# Nanobody mutations against an ADF-H domain-containing protein

The target was an ADF-H domain-containing protein from Mesangiospermae.

Target sequence, possibly a single domain: MANSASGLAVNDECKFKFQELKTRRGFRFIVFKIDDKAMEIKVERLGQTAEGYEDFAATLPADECRYAVYDLDFVTDENCQKSKIFFFSLVHG

Starting nanobody, numbered sequentially rather than by an antibody scheme: QVQLQESGGGLVQPGGSLRLSCAASGTMANIILIGWYRQAPGKERELVASILIDGTAYYAESVEGRFTISRDNVKNTLYLQMNSLKPEDTAMYYCRDDFLDSWGQGTQVTVSS

Here is the predicted structure of the unmutated complex.
């Protein structure tokens, strides 16, 4: 509350879910939306670990801005399984 | 786990300018929302300005038009340009990663004749 008096507030769910993704890799992605009326960023969508980029892209509105974090699994040239967390500012157009 | 370190504070006369910097130990591009907060003696810590990963900025009414927040994802640095400083801007200034609740150590700004 006090942190949002004249700026953009962060809904507690954003913090909790982001921490869960970071520490436990419990989600494939998180999509965040700004509620302009409340001046608050909040969780819009949680991606399950079985989902992929196609599922992520399907949740994005055509002409609205979204922010996201995505936990990407990949295999290196040395055939090692790796995972990296990516951050996105998205306008679907 | 981002470590933040502020610099650029000091003593300045009313009407003067200062530019604060906040160096991030991790990549700034991984910070969705980061901002500047201040705390004057005997007062609660308050938001001054914040900036989203895409550069969209928000300002407290008391500083709008005088302060400009910016972020440089290449240099991993957050800035606060403070112009037309007033005695009521005197405070310890902190940067904060709003998603991680990570705070810097603070840098003192004193506006006094």
């Amino acid at each position: 509350m006090a942190n949002s008096a004249s700026g953009l507030a962060v809904n507690d769910e954003c913090k909790f879910k982001f921490q869960e993704l970071k520490t436990r890799r419990g989600f494939r992605f998180i999509v965040f939306k700004i509620d302009d009326k409340a001046m608050e960023i909040k969780v819009e969508r949680l991606g399950q670990t079985a989902e992929g980029y196609e599922d992520f892209a399907a949740t994005l509105p055509a002409d609205e801005c979204r922010y996201a974090v995505y936990d990407l699994d990949f295999v290196t040239d040395e055939n090692c399984q790796k995972s990296k967390i990516f951050f996105f500012s998205l306008v679907h157009g | 786990q981002v470590q933040l370190q502020e610099s650029g504070g000091g003593l300045v006369q009313p009407g003067g300018s200062l530019r604060l910097s906040c160096a991030a130990s991790g990549t700034m591009a991984n910070i969705i929302l980061i901002g500047w907060y201040r705390q004057a003696p005997g007062k609660e810590r308050e938001l001054v300005a914040s900036i989203l990963i895409d550069g969209t900025a928000y300002y407290a009414e008391s500083v709008e038009g005088r302060f400009t927040i910016s972020r440089d994802n290449v240099k991993n640095t957050l800035y606060l340009q403070m112009n037309s400083l007033k005695p009521e801007d005197t405070a310890m200034y902190y940067c904060r990663d709003d998603f991680l609740d990570s705070w810097g150590q603070g840098t003192q700004v004193t506006v006094s004749s």

Every structure and binding effect described here was predicted by computation, not measured.

## 1. I53L/L100E

I53L/L100E scored above the starting nanobody and became the working design. In CDR3, L100 had rested against target F18 and K22; glutamate kept the F18 contact and formed a salt bridge with the lysine. In CDR2, L53 exchanged target Y67 for F87 while staying against S89. Either charge pairing or aromatic packing could explain the gain.

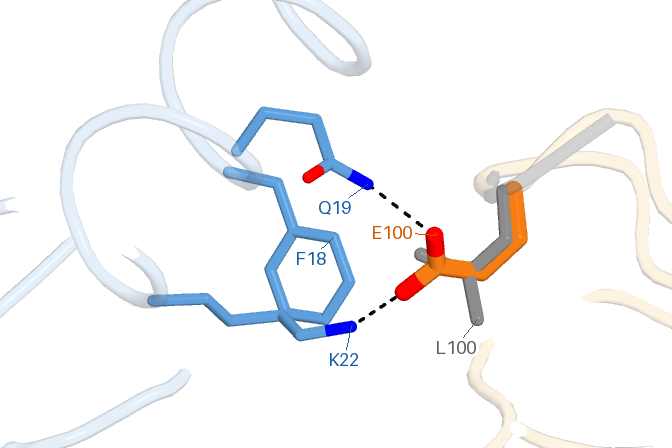
L100E beside target F18, Q19 and K22, with the old side chain gray, the new one orange and the target blue. Only one of the repeated predictions is pictured each time, with dashes for its possible hydrogen bonds; the text goes by what most predictions agree on, which may be fewer bonds.

## 2. S50Y/T56N

S50Y/T56N brought a large predicted loss. Binder S50 had only grazed target L8, whereas tyrosine pressed against it and hydrogen-bonded to its backbone. However, binder L33 and L52 both lost L8, suggesting that the ring displaced useful packing. Binder position 56 stayed at the fringe of target Y67.

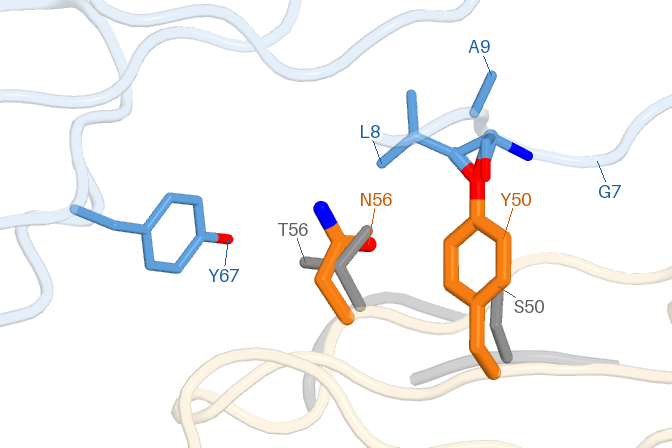
S50Y/T56N with target G7, L8, A9 and Y67.

## 3. N30D/L33V/T56I/Y59Q

With N30D/L33V/T56I/Y59Q the modelled interface improved, and all four mutations were carried forward. Binder position 30 stayed on target F87, position 33 moved from target L8 to I41, and positions 56 and 59 remained peripheral. Binder I32, L53 and A60 gained target Y67, F88 and S6 respectively, while F99 lost target I41. The nanobody may have settled differently, but no single mutation could be credited.

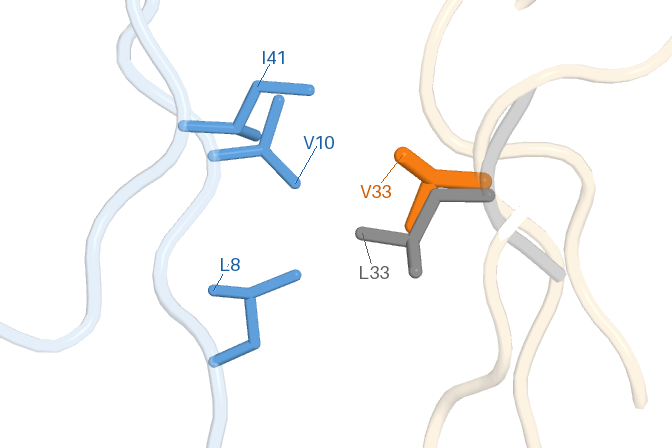
L33V among target L8, V10 and I41.

## 4. A29L/V33T/F99V

A29L/V33T/F99V scored far below the working design and gave no reliable binding geometry. Binder F99 had occupied a hydrophobic patch formed by target V10, C14, F18 and F32. Valine may have been too short to reach it, while threonine added polarity where binder V33 had met target I41.

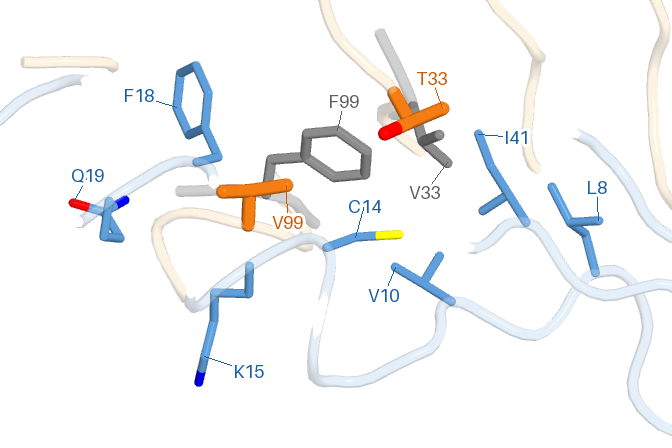
F99V/V33T overlaid on the earlier pose, near target V10, C14, F18 and I41.

## 5. D30N/F99L

D30N/F99L was computed to be unfavorable. Binder L99 retained target C14, F18 and F32 and a backbone hydrogen bond to Q19, but no longer reached V10. Binder N30 lay against target F87 as aspartate had. The cost could have come from the reduced packing, the removed charge or both.

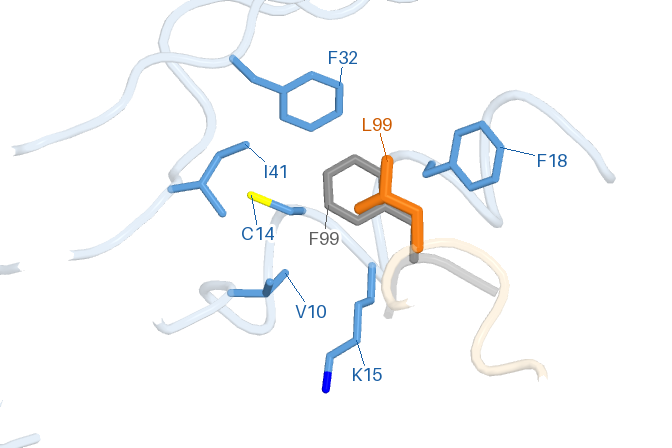
F99L facing target V10, C14, F18 and F32.

## 6. I32F/L53Y/F99W

I32F/L53Y/F99W was predicted to destabilize the complex severely, and the nanobody could not be placed with confidence. Binder I32 had fitted against target F32, Y67 and F87, and binder L53 along the target's F87–S89 strand. Enlarging both, together with binder F99, probably overfilled the interface.

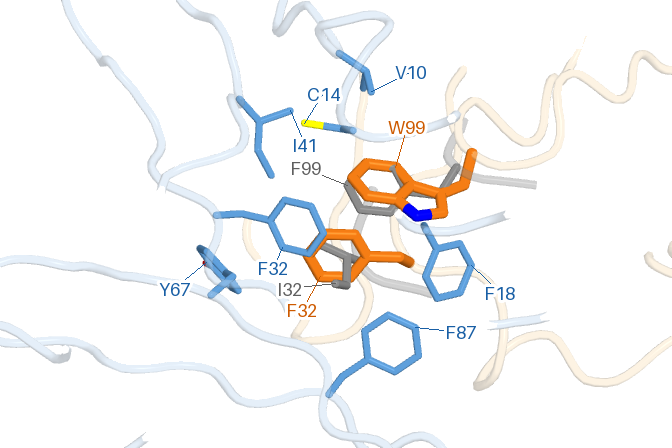
F99W/I32F with target F18, F32, Y67 and F87.

## 7. L52I/Y58F/F99L/E100D

The modelled interface deteriorated sharply with L52I/Y58F/F99L/E100D, leaving no dependable pose. Binder L52 and Y58 had shared target L8 and I34, while binder E100 had bonded to target Q19 and K22. Each mutation was conservative, but altered branching, a missing hydroxyl and shorter reach may have added up.

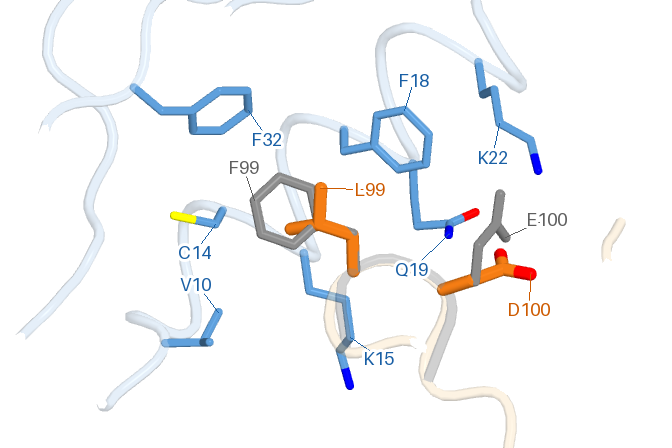
F99L/E100D superimposed on the earlier pose, beside target F18, Q19 and K22.

## 8. A29W/F99L

A29W/F99L scored about level with the working design and was not adopted. Binder L99 again held target C14, F18 and F32 without V10, and binder V33 lost target I41. Despite its bulk, binder W29 only brushed target F87. Leucine was therefore tolerable at position 99, at least alongside this tryptophan.

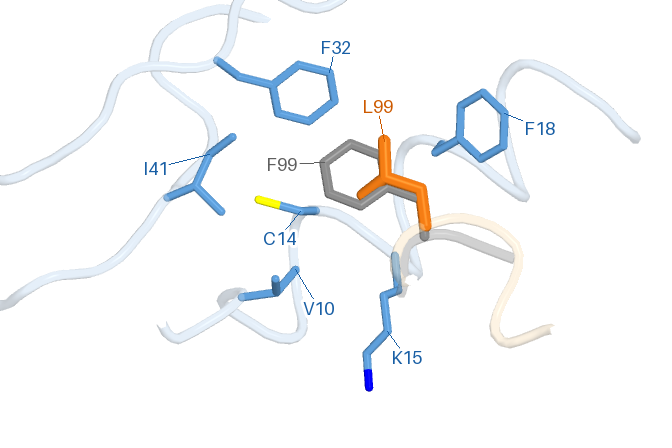
F99L amid target V10, C14, F18, F32 and I41.

## 9. D30R/S50A/Y58V/F99N

A large predicted loss followed D30R/S50A/Y58V/F99N, with no trustworthy placement of the binder. Polar asparagine probably suited the hydrophobic surroundings of binder position 99 poorly. Y58V also removed a ring that had covered target L8, I34 and M39, and D30R reversed a charge, so several causes were plausible.

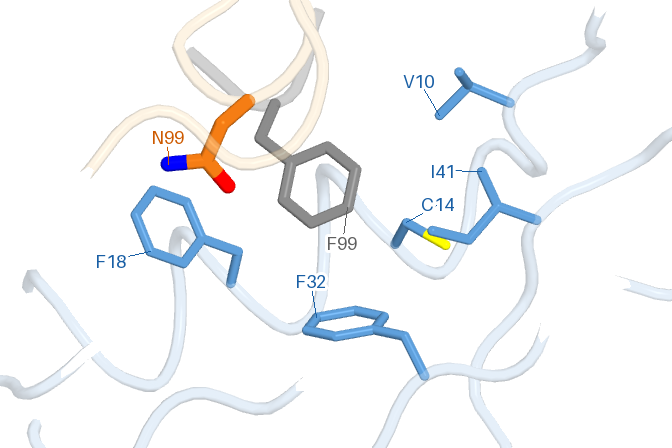
F99N laid over the earlier pose, near target C14, F18 and F32.

## 10. A29S/Q59Y

A29S/Q59Y was computed to be roughly neutral, and the working design stood. Binder position 29 still only skimmed target F87, and position 59 the loop around target G7, although binder Y58 gained contact with that glycine. Their marginal locations probably explained the tolerance.

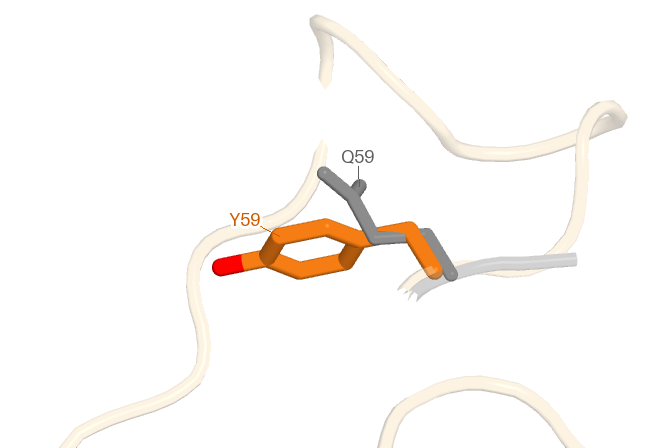
Q59Y, with no target residue near enough to draw.

## 11. S50D/D101V

S50D/D101V was computed to be strongly unfavorable. Valine abolished the salt bridge from binder D101 to target K15 and found no lasting partner. Binder D50 hydrogen-bonded to the backbone of target L8, but binder L53 and E100 lost their packing on target S89 and F18 respectively. As in candidate 2, that new bond came with losses elsewhere, though the missing charge pair may also have mattered.

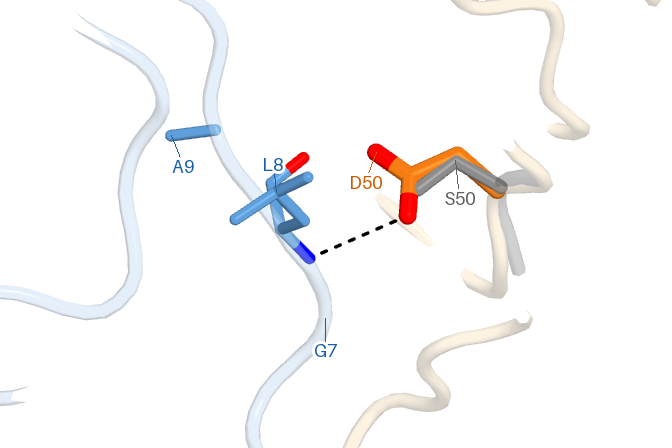
S50D next to target G7, L8 and A9.

## 12. V33W/Y58N/D101K

V33W/Y58N/D101K scored far below the working design, and its binding mode was unresolved. Lysine put a positive charge where the binder had paired with target K15, which probably caused repulsion. Tryptophan may have crowded the space near target I41, and Y58N removed aromatic bulk from beside target L8 and M39.

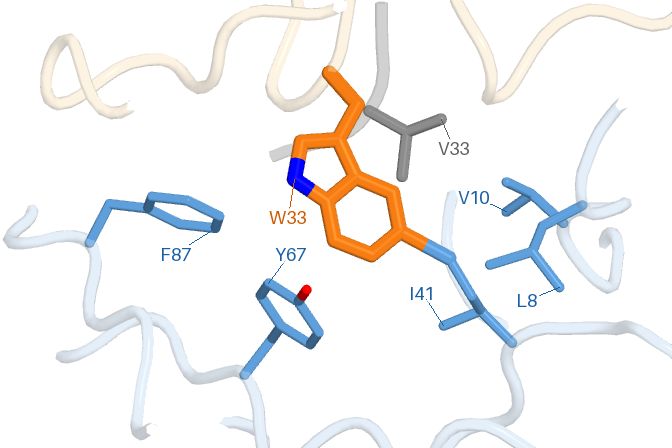
V33W with target L8, V10, I41, Y67 and F87.

## 13. S50F/L53I/D54V/F99Y

S50F/L53I/D54V/F99Y was predicted to destabilize the complex greatly, and no convincing pose emerged. Binder D54 had hydrogen-bonded to target Y67 and S89, which a valine side chain cannot do. F99Y added a hydroxyl at the hydrophobic patch, and S50F added bulk near target L8. Any of these could have contributed.

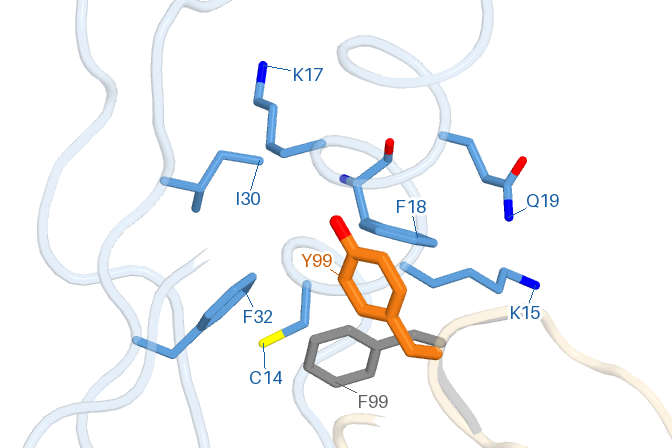
F99Y placed on the earlier pose, beside target C14, F18 and F32.

## 14. A29W/V33L/F99L

A29W/V33L/F99L produced a predicted gain and became the working design. It differed from the neutral candidate 8 only by V33L, which isolated the restored leucine as beneficial in this background. Binder L33 reached target L8 instead of I41, possibly a better hydrophobic fit, even though binder L52 lost L8. Binder L99 kept target C14, F18 and F32 but gave up V10 and the bond to Q19. Binder W29 remained peripheral.

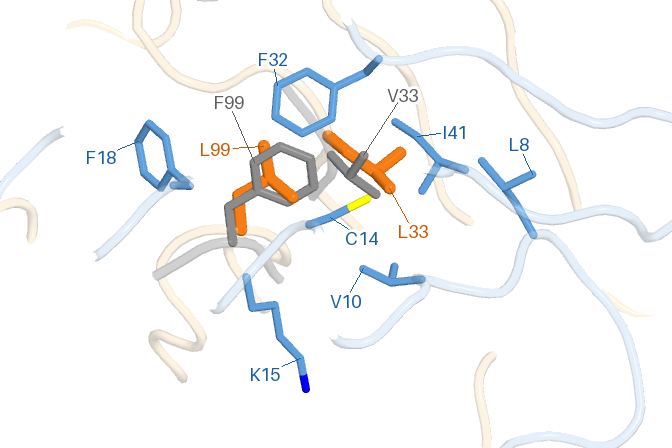
F99L/V33L among target L8, C14, F18, F32 and I41.

## 15. W29S/I56T

W29S/I56T scored below the new working design and was dropped. Before and after, binder positions 29 and 56 made only glancing contact with target F87 and Y67 respectively. The contacts did not explain the loss.

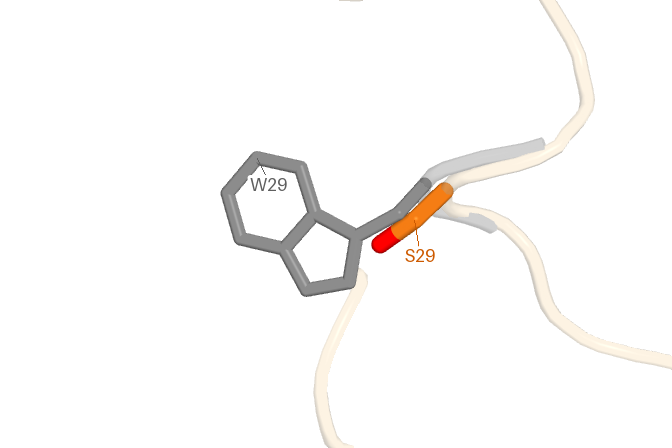
W29S, with no target residue within drawing range.

## 16. D30L/R96L/D98E/L99G

With D30L/R96L/D98E/L99G the modelled interface deteriorated drastically, and the binder's position became uncertain. Glycine left no side chain to cover target C14, F18 and F32, a likely cause, while D98E lengthened a residue resting on target V10. Any benefit from removing the like charge of binder R96 near target K15 was hidden.

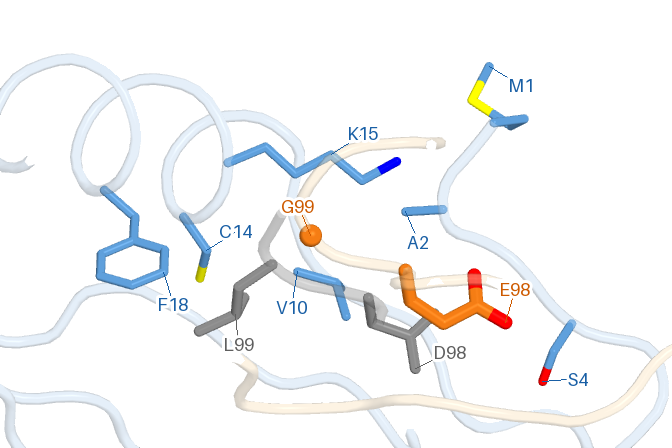
L99G/D98E with target V10, C14, K15 and F18.

## The resulting design

Candidate 14 was the best overall, carrying A29W/N30D/I53L/T56I/Y59Q/F99L/L100E. It scored far above the starting nanobody, and its interface was predicted with moderate confidence.

Final sequence: QVQLQESGGGLVQPGGSLRLSCAASGTMWDIILIGWYRQAPGKERELVASILLDGIAYQAESVEGRFTISRDNVKNTLYLQMNSLKPEDTAMYYCRDDLEDSWGQGTQVTVSS

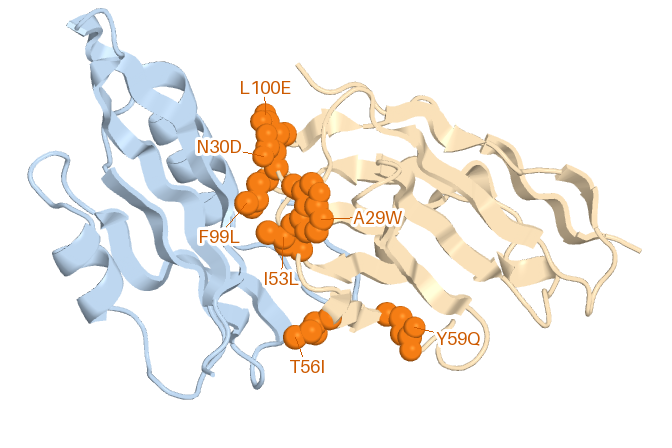
The whole final complex, with the target pale blue, the binder pale orange and side chains that differ from the start as orange spheres.

## What the predictions favored

The predictions favored moderately sized hydrophobic side chains at the core. These were leucine or phenylalanine at binder position 99 against target C14, F18 and F32, binder I32 and L53 around target F87, and binder L33 on target L8 in the final background. Binder L52 covered target I34 and Y67, and binder Y58 covered target L8 and M39.

Acidic binder residues complemented the polar sites: D54 at target Y67 and S89, E100 at target Q19 and K22, and D101 beside target K15, although that salt bridge was absent from the final model.

The changes to avoid were all made in combination, so each warning remained tentative. The predictions disfavored small, polar or oversized residues at binder position 99, aromatics at 32, 33 or 53, replacing S50 or Y58, and losing the acids at 54 or 101.